The starting design is a 76-residue minibinder that lays its β-strands and their connecting loops against the Alba-like domain-containing DNA/RNA-binding protein of Candida auris.

Target sequence: MPSGTERLAEILKEENDVFVTESRELYVDVSDALKLPPKMEASLVHVSRNTPSQRLVEKSIKTLNNENGILLTARGNEVKKLVAVIEQIKQQGPKKLRQLNRISIQPSLINPSYNAKHSIPNIQAFYGDEITTTSTEIALTKEIKGHKVYDVPAMSVLLLKSSVEVPYSKFSDWTFQ

Starting binder: MKDKLKLEYLNDGAEALVTYDDYEVLAEFYDLATVFTLRSKKTGKTLMIIVSDDDLTDEDIKEIAEKAIEYIEKLE

Modelled complex:
Amino acid sequence: MPSGTERLAEILKEENDVFVTESRELYVDVSDALKLPPKMEASLVHVSRNTPSQRLVEKSIKTLNNENGILLTARGNEVKKLVAVIEQIKQQGPKKLRQLNRISIQPSLINPSYNAKHSIPNIQAFYGDEITTTSTEIALTKEIKGHKVYDVPAMSVLLLKSSVEVPYSKFSDWTFQ
Amino acid sequence: MKDKLKLEYLNDGAEALVTYDDYEVLAEFYDLATVFTLRSKKTGKTLMIIVSDDDLTDEDIKEIAEKAIEYIEKLE
């Protein structure tokens, strides 16, 4: 049987992959509804953990120099990063961008209250002078509350040049900013 | 040890690989946490650490890898 740590890692990966897939599907739907040329690699920006904000800003501005719109998506703790990236794109990039937002709550098997401060253990201090060979002791991951489903925020942002016509009926679950 | 750790980003930045001696530590960046997996090429022993901190710097990644390596070295 996979350990609790291995099971948690599998859930993390699976949920991440699902969200990436959903982001790609959303991009296809949005680009079709806006009649934009489909350029997913350039015009879909998934805000991933550990990608520097400046790199995301620079990529987005480069895309907007050549395209009329960009979709940015984030889930969980990365939603805050997405908001900051959008602010920087507006400050540094093309002016007169329209912004449409879509916020949702998505299910997760991962407890969002998981405490990050246990993330870098002092192994020697924690276990004293004697360390056992069982790997589970370092992986003092918090229990996955089995079968409980938690609510995790997700956000999608469209940045569009003013020339793009937005069919309101197809964007009713989006808000205009 | 940090000066001797080699850090390389893989898979368009979705992963980071730290190598030192016979050890490899792979960091996989997911939306809700980062998974570090250490493997000893010499012994085949592995260790997994899950970190929920956001936006780990190169130094943070190396520090986590170093701690994992130090732990497994004592077991070998």

Binder Tyr30, Ala33, Val35, Met48 and Ile50 cover the target helix running from Thr5 to Asn16. Several binder backbone groups hydrogen-bond to the target's loop residue Arg49, while binder Leu32 reaches target Ile110 and Val152. All structures here are models, so every effect on binding is a prediction rather than a measurement.

The first mutant, Y30G, is computed to be strongly unfavorable. Binder Tyr30 lies across target Leu12, Lys13 and Asn16, and with glycine there the model finds no reliable placement. Losing the ring's packing and loosening the strand could both contribute.

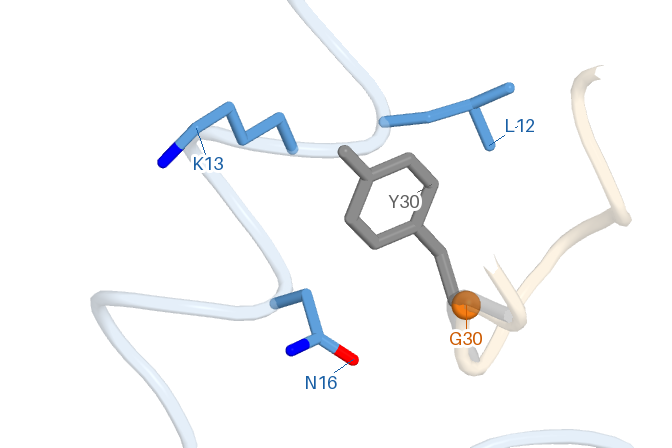
Y30G laid onto the earlier pose beside target Leu12, Lys13 and Asn16, with the old side chain gray, the new residue orange and target residues blue. The close-ups each come from a single predicted structure, whose polar contacts are dashed; the text follows the consensus of the predictions, so the two can differ.

V35I is computed to be unfavorable. Binder Val35 rests on target Ala9, and the isoleucine mutant has no convincing pose, perhaps because the helix leaves little room for an extra carbon.

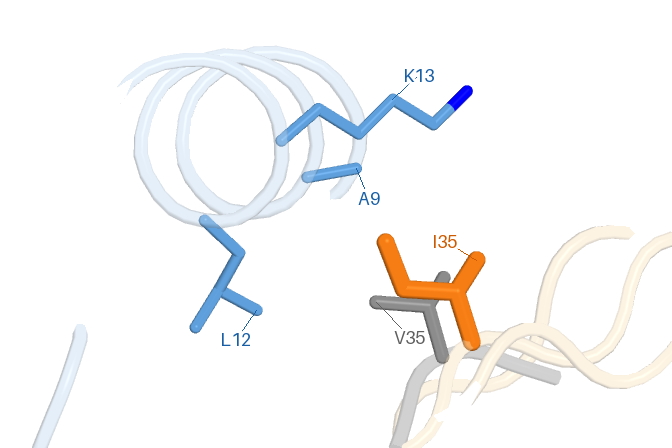
V35I with target Ala9, Leu12 and Lys13.

For I49A/D53M, the prediction is very unfavorable. Binder Ile49 has no consistent target contact, while the Asp53 backbone bonds to target Arg49. The mutant's placement is uncertain, and the contacts do not reveal which substitution is responsible.

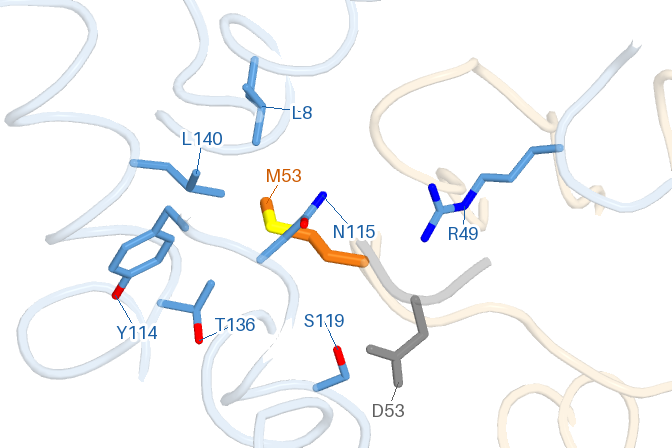
D53M with target Leu8, Arg49, Tyr114 and Leu140.

L32M/A33G/M48P is computed to be favorable and becomes the incumbent, the design to beat. Met32 gives up leucine's backbone bond to target Arg49 but adds Pro112 to the Ile110 and Val152 contacts, suggesting that a flexible hydrophobic chain suits this patch. Gly33 only grazes target Leu12, and Pro48 keeps Thr5 and Glu6 while releasing Ala9. The gain cannot be assigned to one substitution.

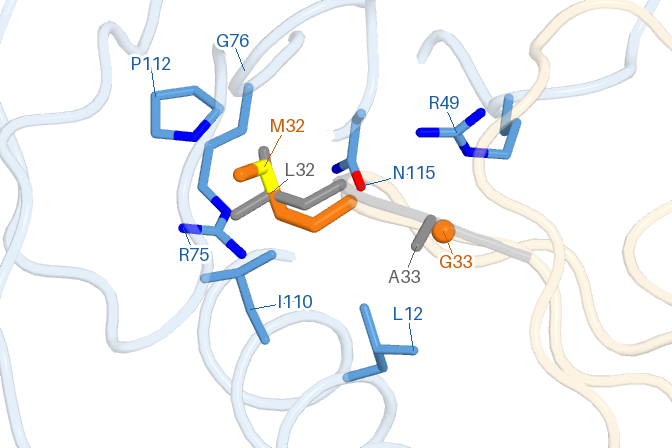
L32M and A33G with target Leu12, Arg49, Ile110 and Pro112.

D31Q comes out strongly unfavorable in the calculation. In the incumbent, binder Asp31 forms a salt bridge with target Arg75 and backbone bonds to Asn16 and Arg49. Glutamine instead touches target Phe19 and bonds to the backbone of Val47 and Arg75. The longer, neutral side chain apparently cannot replace a carboxylate beside that arginine.

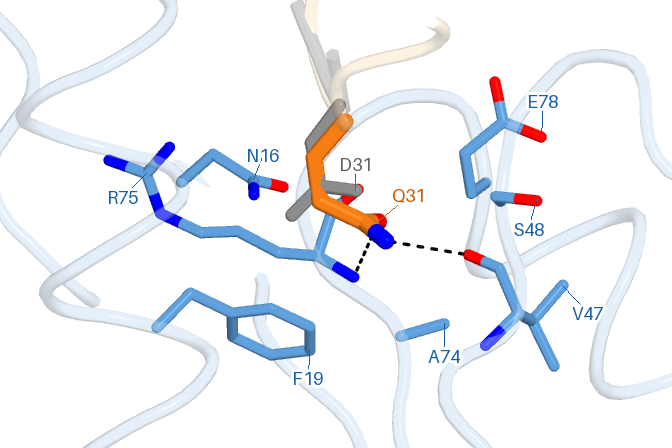
D31Q with target Asn16, Phe19, Val47 and Arg75.

M32D/S52V/Y71L is computed to be highly unfavorable and yields no dependable pose. It puts a charge where Met32 meets the hydrophobic patch, removes the Ser52 hydroxyl that bonds to the backbone of target His118, and replaces the tyrosine lying on target Ile123. Any of these could matter.

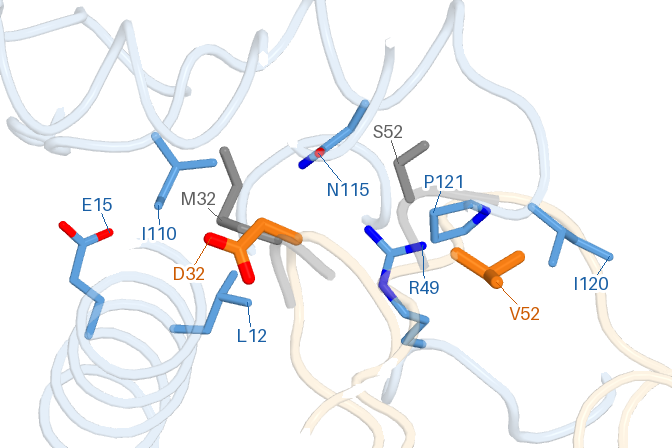
M32D and S52V laid onto the earlier pose, with target Arg49, Ile110 and Asn115.

D53F is computed to be favorable and is carried forward. Where the aspartate touches target Ser119, phenylalanine packs against Leu8, Thr136 and Leu140, keeping the backbone bond to Arg49. Burying a ring among these largely nonpolar groups is a plausible source of the gain. The pose also shifts: binder Tyr9 meets target Pro52 and Arg55, and binder Asp12 meets Lys59, while some contacts of binder Tyr30, Met32 and Pro48 lapse.

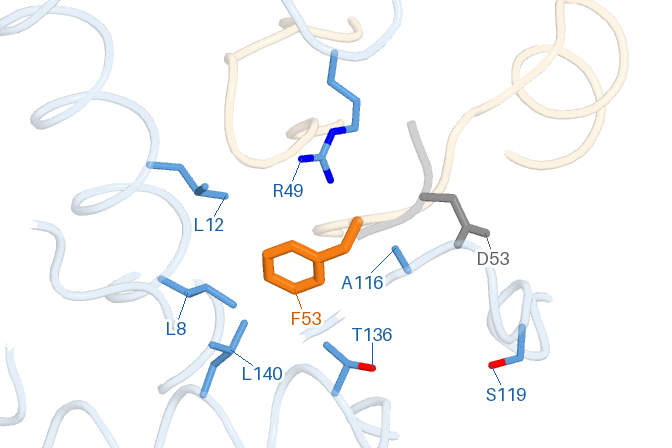
D53F with target Leu8, Arg49, Thr136 and Leu140.

With I49P/E70K the computed effect is favorable, making this the new incumbent. Binder Ile49 touches only target Thr5, whereas Pro49 bonds to it through the backbone and packs on Glu6 and Ala9, possibly by stiffening the loop in a useful shape. Elsewhere, binder Asp31 gains a hydrogen bond to target His46. Position 70 stays clear of the target, though an indirect contribution cannot be excluded.

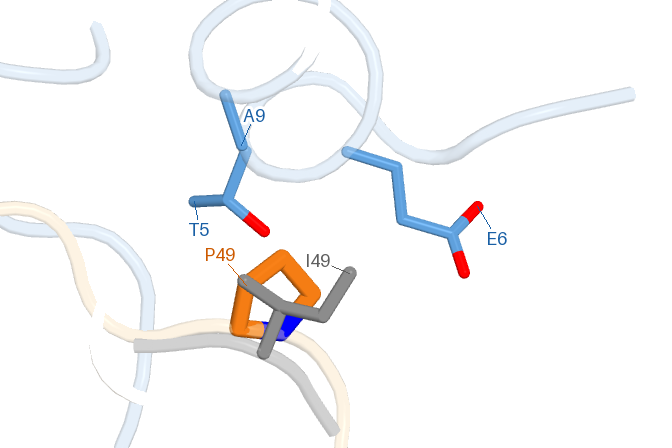
I49P with target Thr5, Glu6 and Ala9.

F29N/Y30K/D60N is computed to be unfavorable. Asn29 adds a bond to the backbone of target Asn50 but loses phenylalanine's contact with Thr51. Lys30 keeps target Asn16 and lets go of Leu12 and Lys13, while position 60 makes no lasting contact. Polar side chains seem to cover this surface less well than the rings.

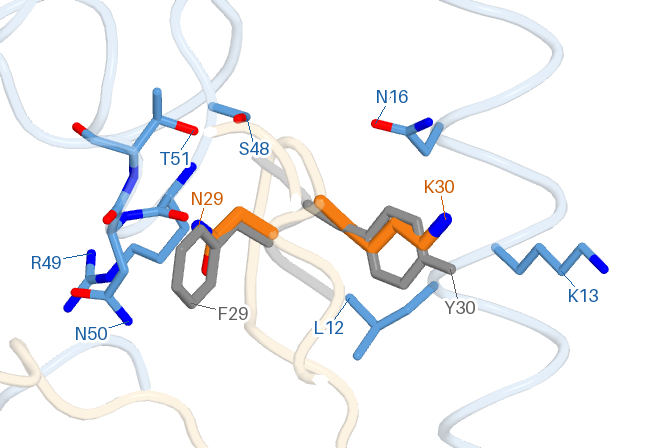
Y30K and F29N with target Leu12, Lys13, Asn16 and Ser48 through Thr51.

An unfavorable result is computed for Y30L/I50Y/D55L. Leu30 preserves tyrosine's helix contacts but not its main-chain pairing with target Arg49. Binder position 50, no longer at the interface in the incumbent, reaches target Phe126 as tyrosine. Leu55 removes a negative charge near target Glu78 and touches Arg49. These apparent gains may be outweighed by the lost pairing and by binder Asp31 leaving target His46.

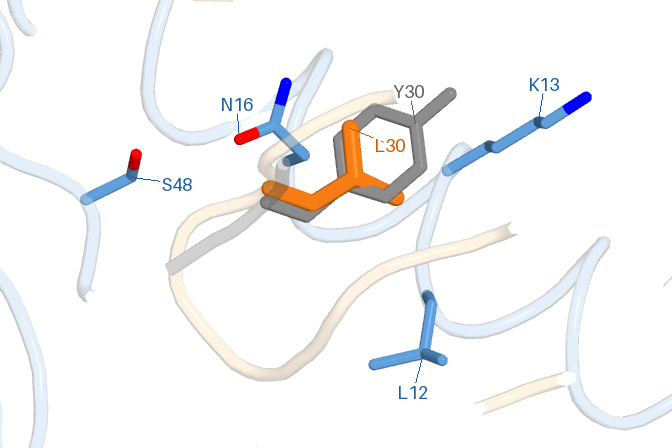
Y30L with target Leu12, Lys13 and Asn16.

M32G is computed to be markedly unfavorable. Binder Met32 sits against target Arg75, Ile110, Pro112 and Val152, whereas glycine merely brushes Leu12 and Arg49. New contacts near target Ile120 do not compensate, and this lone substitution argues that the patch needs filling.

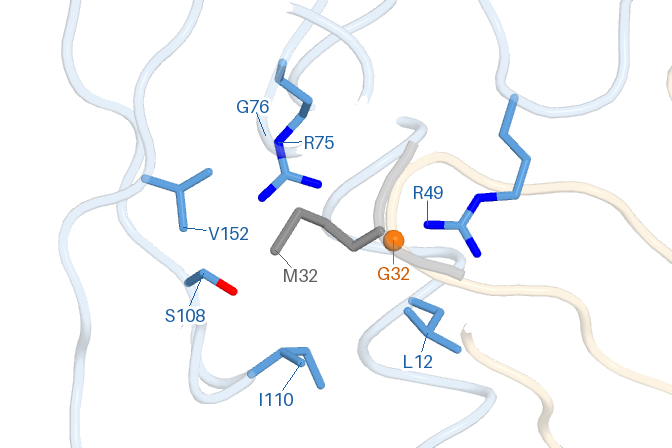
M32G with target Arg75, Ile110 and Val152.

The models make A14R/M32Y/I50A strongly unfavorable. Tyr32 hydrogen-bonds to target Glu15 and Arg75 and keeps Ile110, but loses methionine's hold on Pro112 and Val152. Binder Arg14, replacing an alanine that scarcely reaches the target, brings positive charge near target Lys59, and Ala50 picks up target Ile123. Repulsion and a poorer fit at position 32 are both plausible causes.

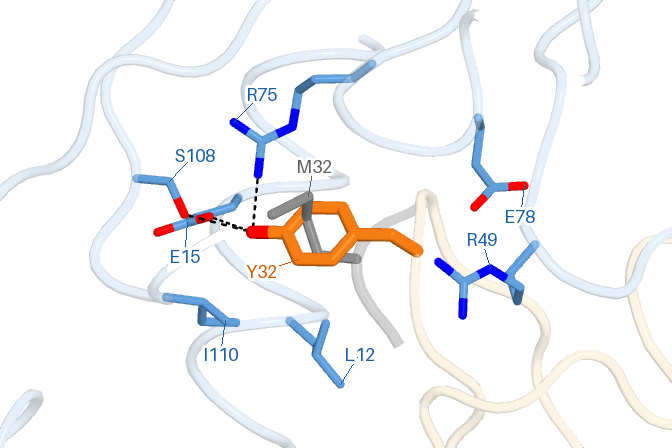
M32Y with target Leu12, Glu15, Arg75 and Ile110.

F29V/P48A/P49S carries a large unfavorable computed effect. Val29 loses phenylalanine's contact with target Thr51 and the backbone bond to Ser48. Ala48 gives up a marginal contact, and Ser49 only skims target Thr5 where proline engages the helix. Binder Tyr9 and Asp12 also lose their packing, suggesting a broadly loosened interface.

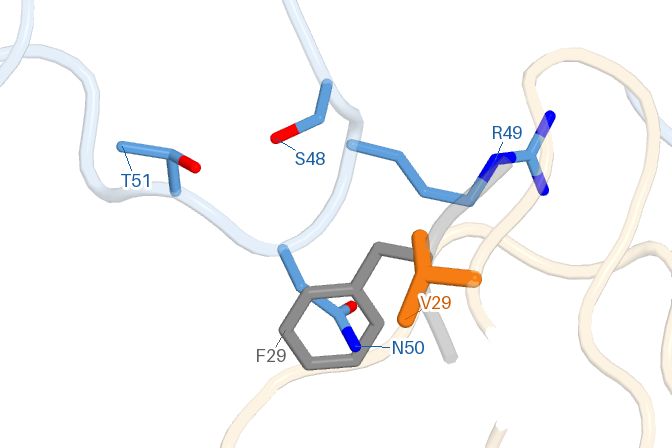
F29V with target Ser48, Arg49, Asn50 and Thr51.

Y9F is computed to be essentially neutral, so the incumbent keeps its tyrosine. Either ring at binder position 9 packs on target Pro52 and Arg55, implying that the hydroxyl adds little.

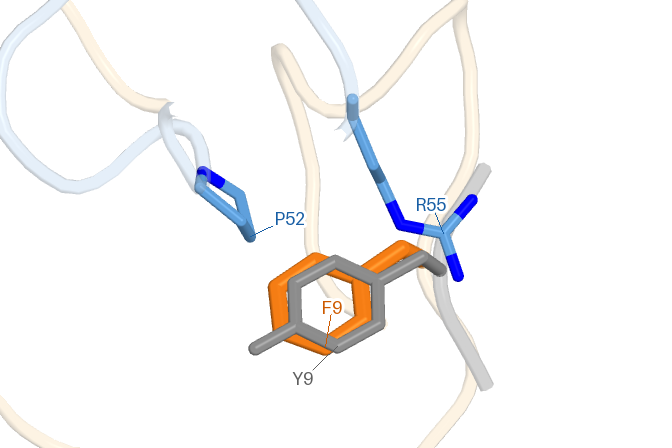
Y9F with target Pro52 and Arg55.

M32F/T34S is computed to be very unfavorable. Ser34 retains threonine's hydrogen bond to target Asn50. Phe32 keeps target Arg75, Ile110 and Val152 and adds Gly76 and a backbone bond to Arg49, but misses Pro112, while binder Phe29 and Asp31 lose packing. The rigid ring may displace its neighbors, although the missing threonine methyl could also count.

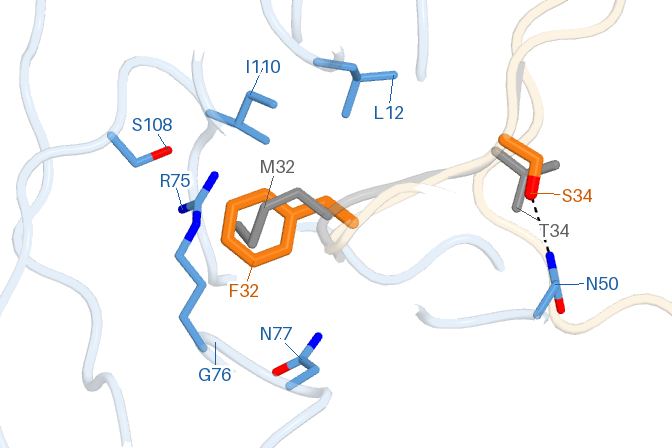
M32F and T34S with target Asn50, Arg75, Gly76 and Ile110.

For G13Q/I50T, the computed change is unfavorable. Binder Gln13 keeps glycine's backbone bond to target Thr51 and adds a hydrogen bond to Arg55, and Thr50 reaches target Phe126. Yet binder Phe29 loses its packing on target Arg49, and Asp31 its bond to His46. Gains at the edge may come at the center's expense.

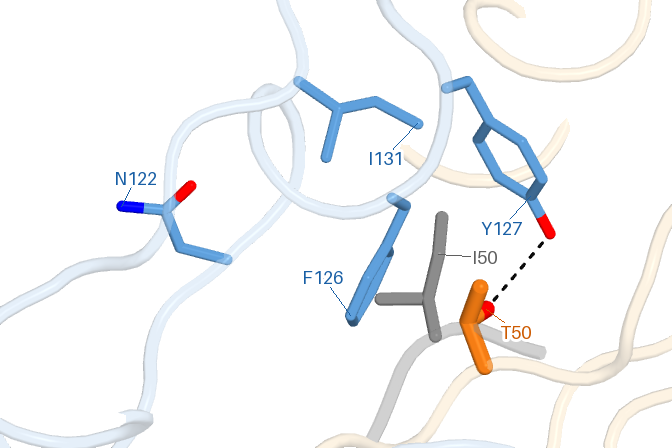
I50T with target Asn122, Phe126, Tyr127 and Ile131.

The best design overall therefore carries L32M/A33G/M48P/I49P/D53F/E70K. It is computed to be much more favorable than the start, and its interface is modeled with confidence.

Final binder: MKDKLKLEYLNDGAEALVTYDDYEVLAEFYDMGTVFTLRSKKTGKTLPPIVSFDDLTDEDIKEIAEKAIKYIEKLE

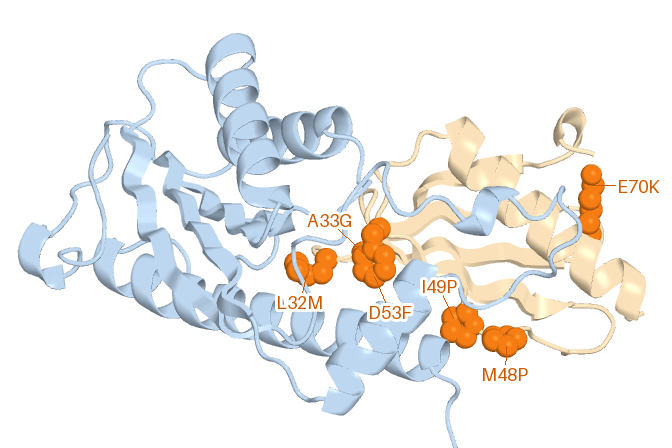
The final complex, target pale blue and binder pale orange, with side chains that differ from the start shown as orange spheres.

The predictions favor an interface centered on binder positions 29 to 32, with backbone bonds to the target's Ser48 and Arg49. They favor a ring at 29 over target Arg49 to Thr51, tyrosine at 30 against Leu12, Lys13 and Asn16, and aspartate at 31 beside Arg75 and His46. Position 32 does best with methionine, a flexible hydrophobic chain spanning target Ile110, Pro112 and Val152.

Around that center, the models prefer phenylalanine at binder position 53 against target Leu8 and Leu140, with valine at 35 and proline at 49 along the helix. Either tyrosine or phenylalanine serves at binder position 9.

They disfavor glycine at 30 or 32, glutamine at 31 and isoleucine at 35. On weaker evidence from combined substitutions, they also argue against a ring or an acid at 32, positive charge near target Lys59, and peripheral contacts that disturb the central ones.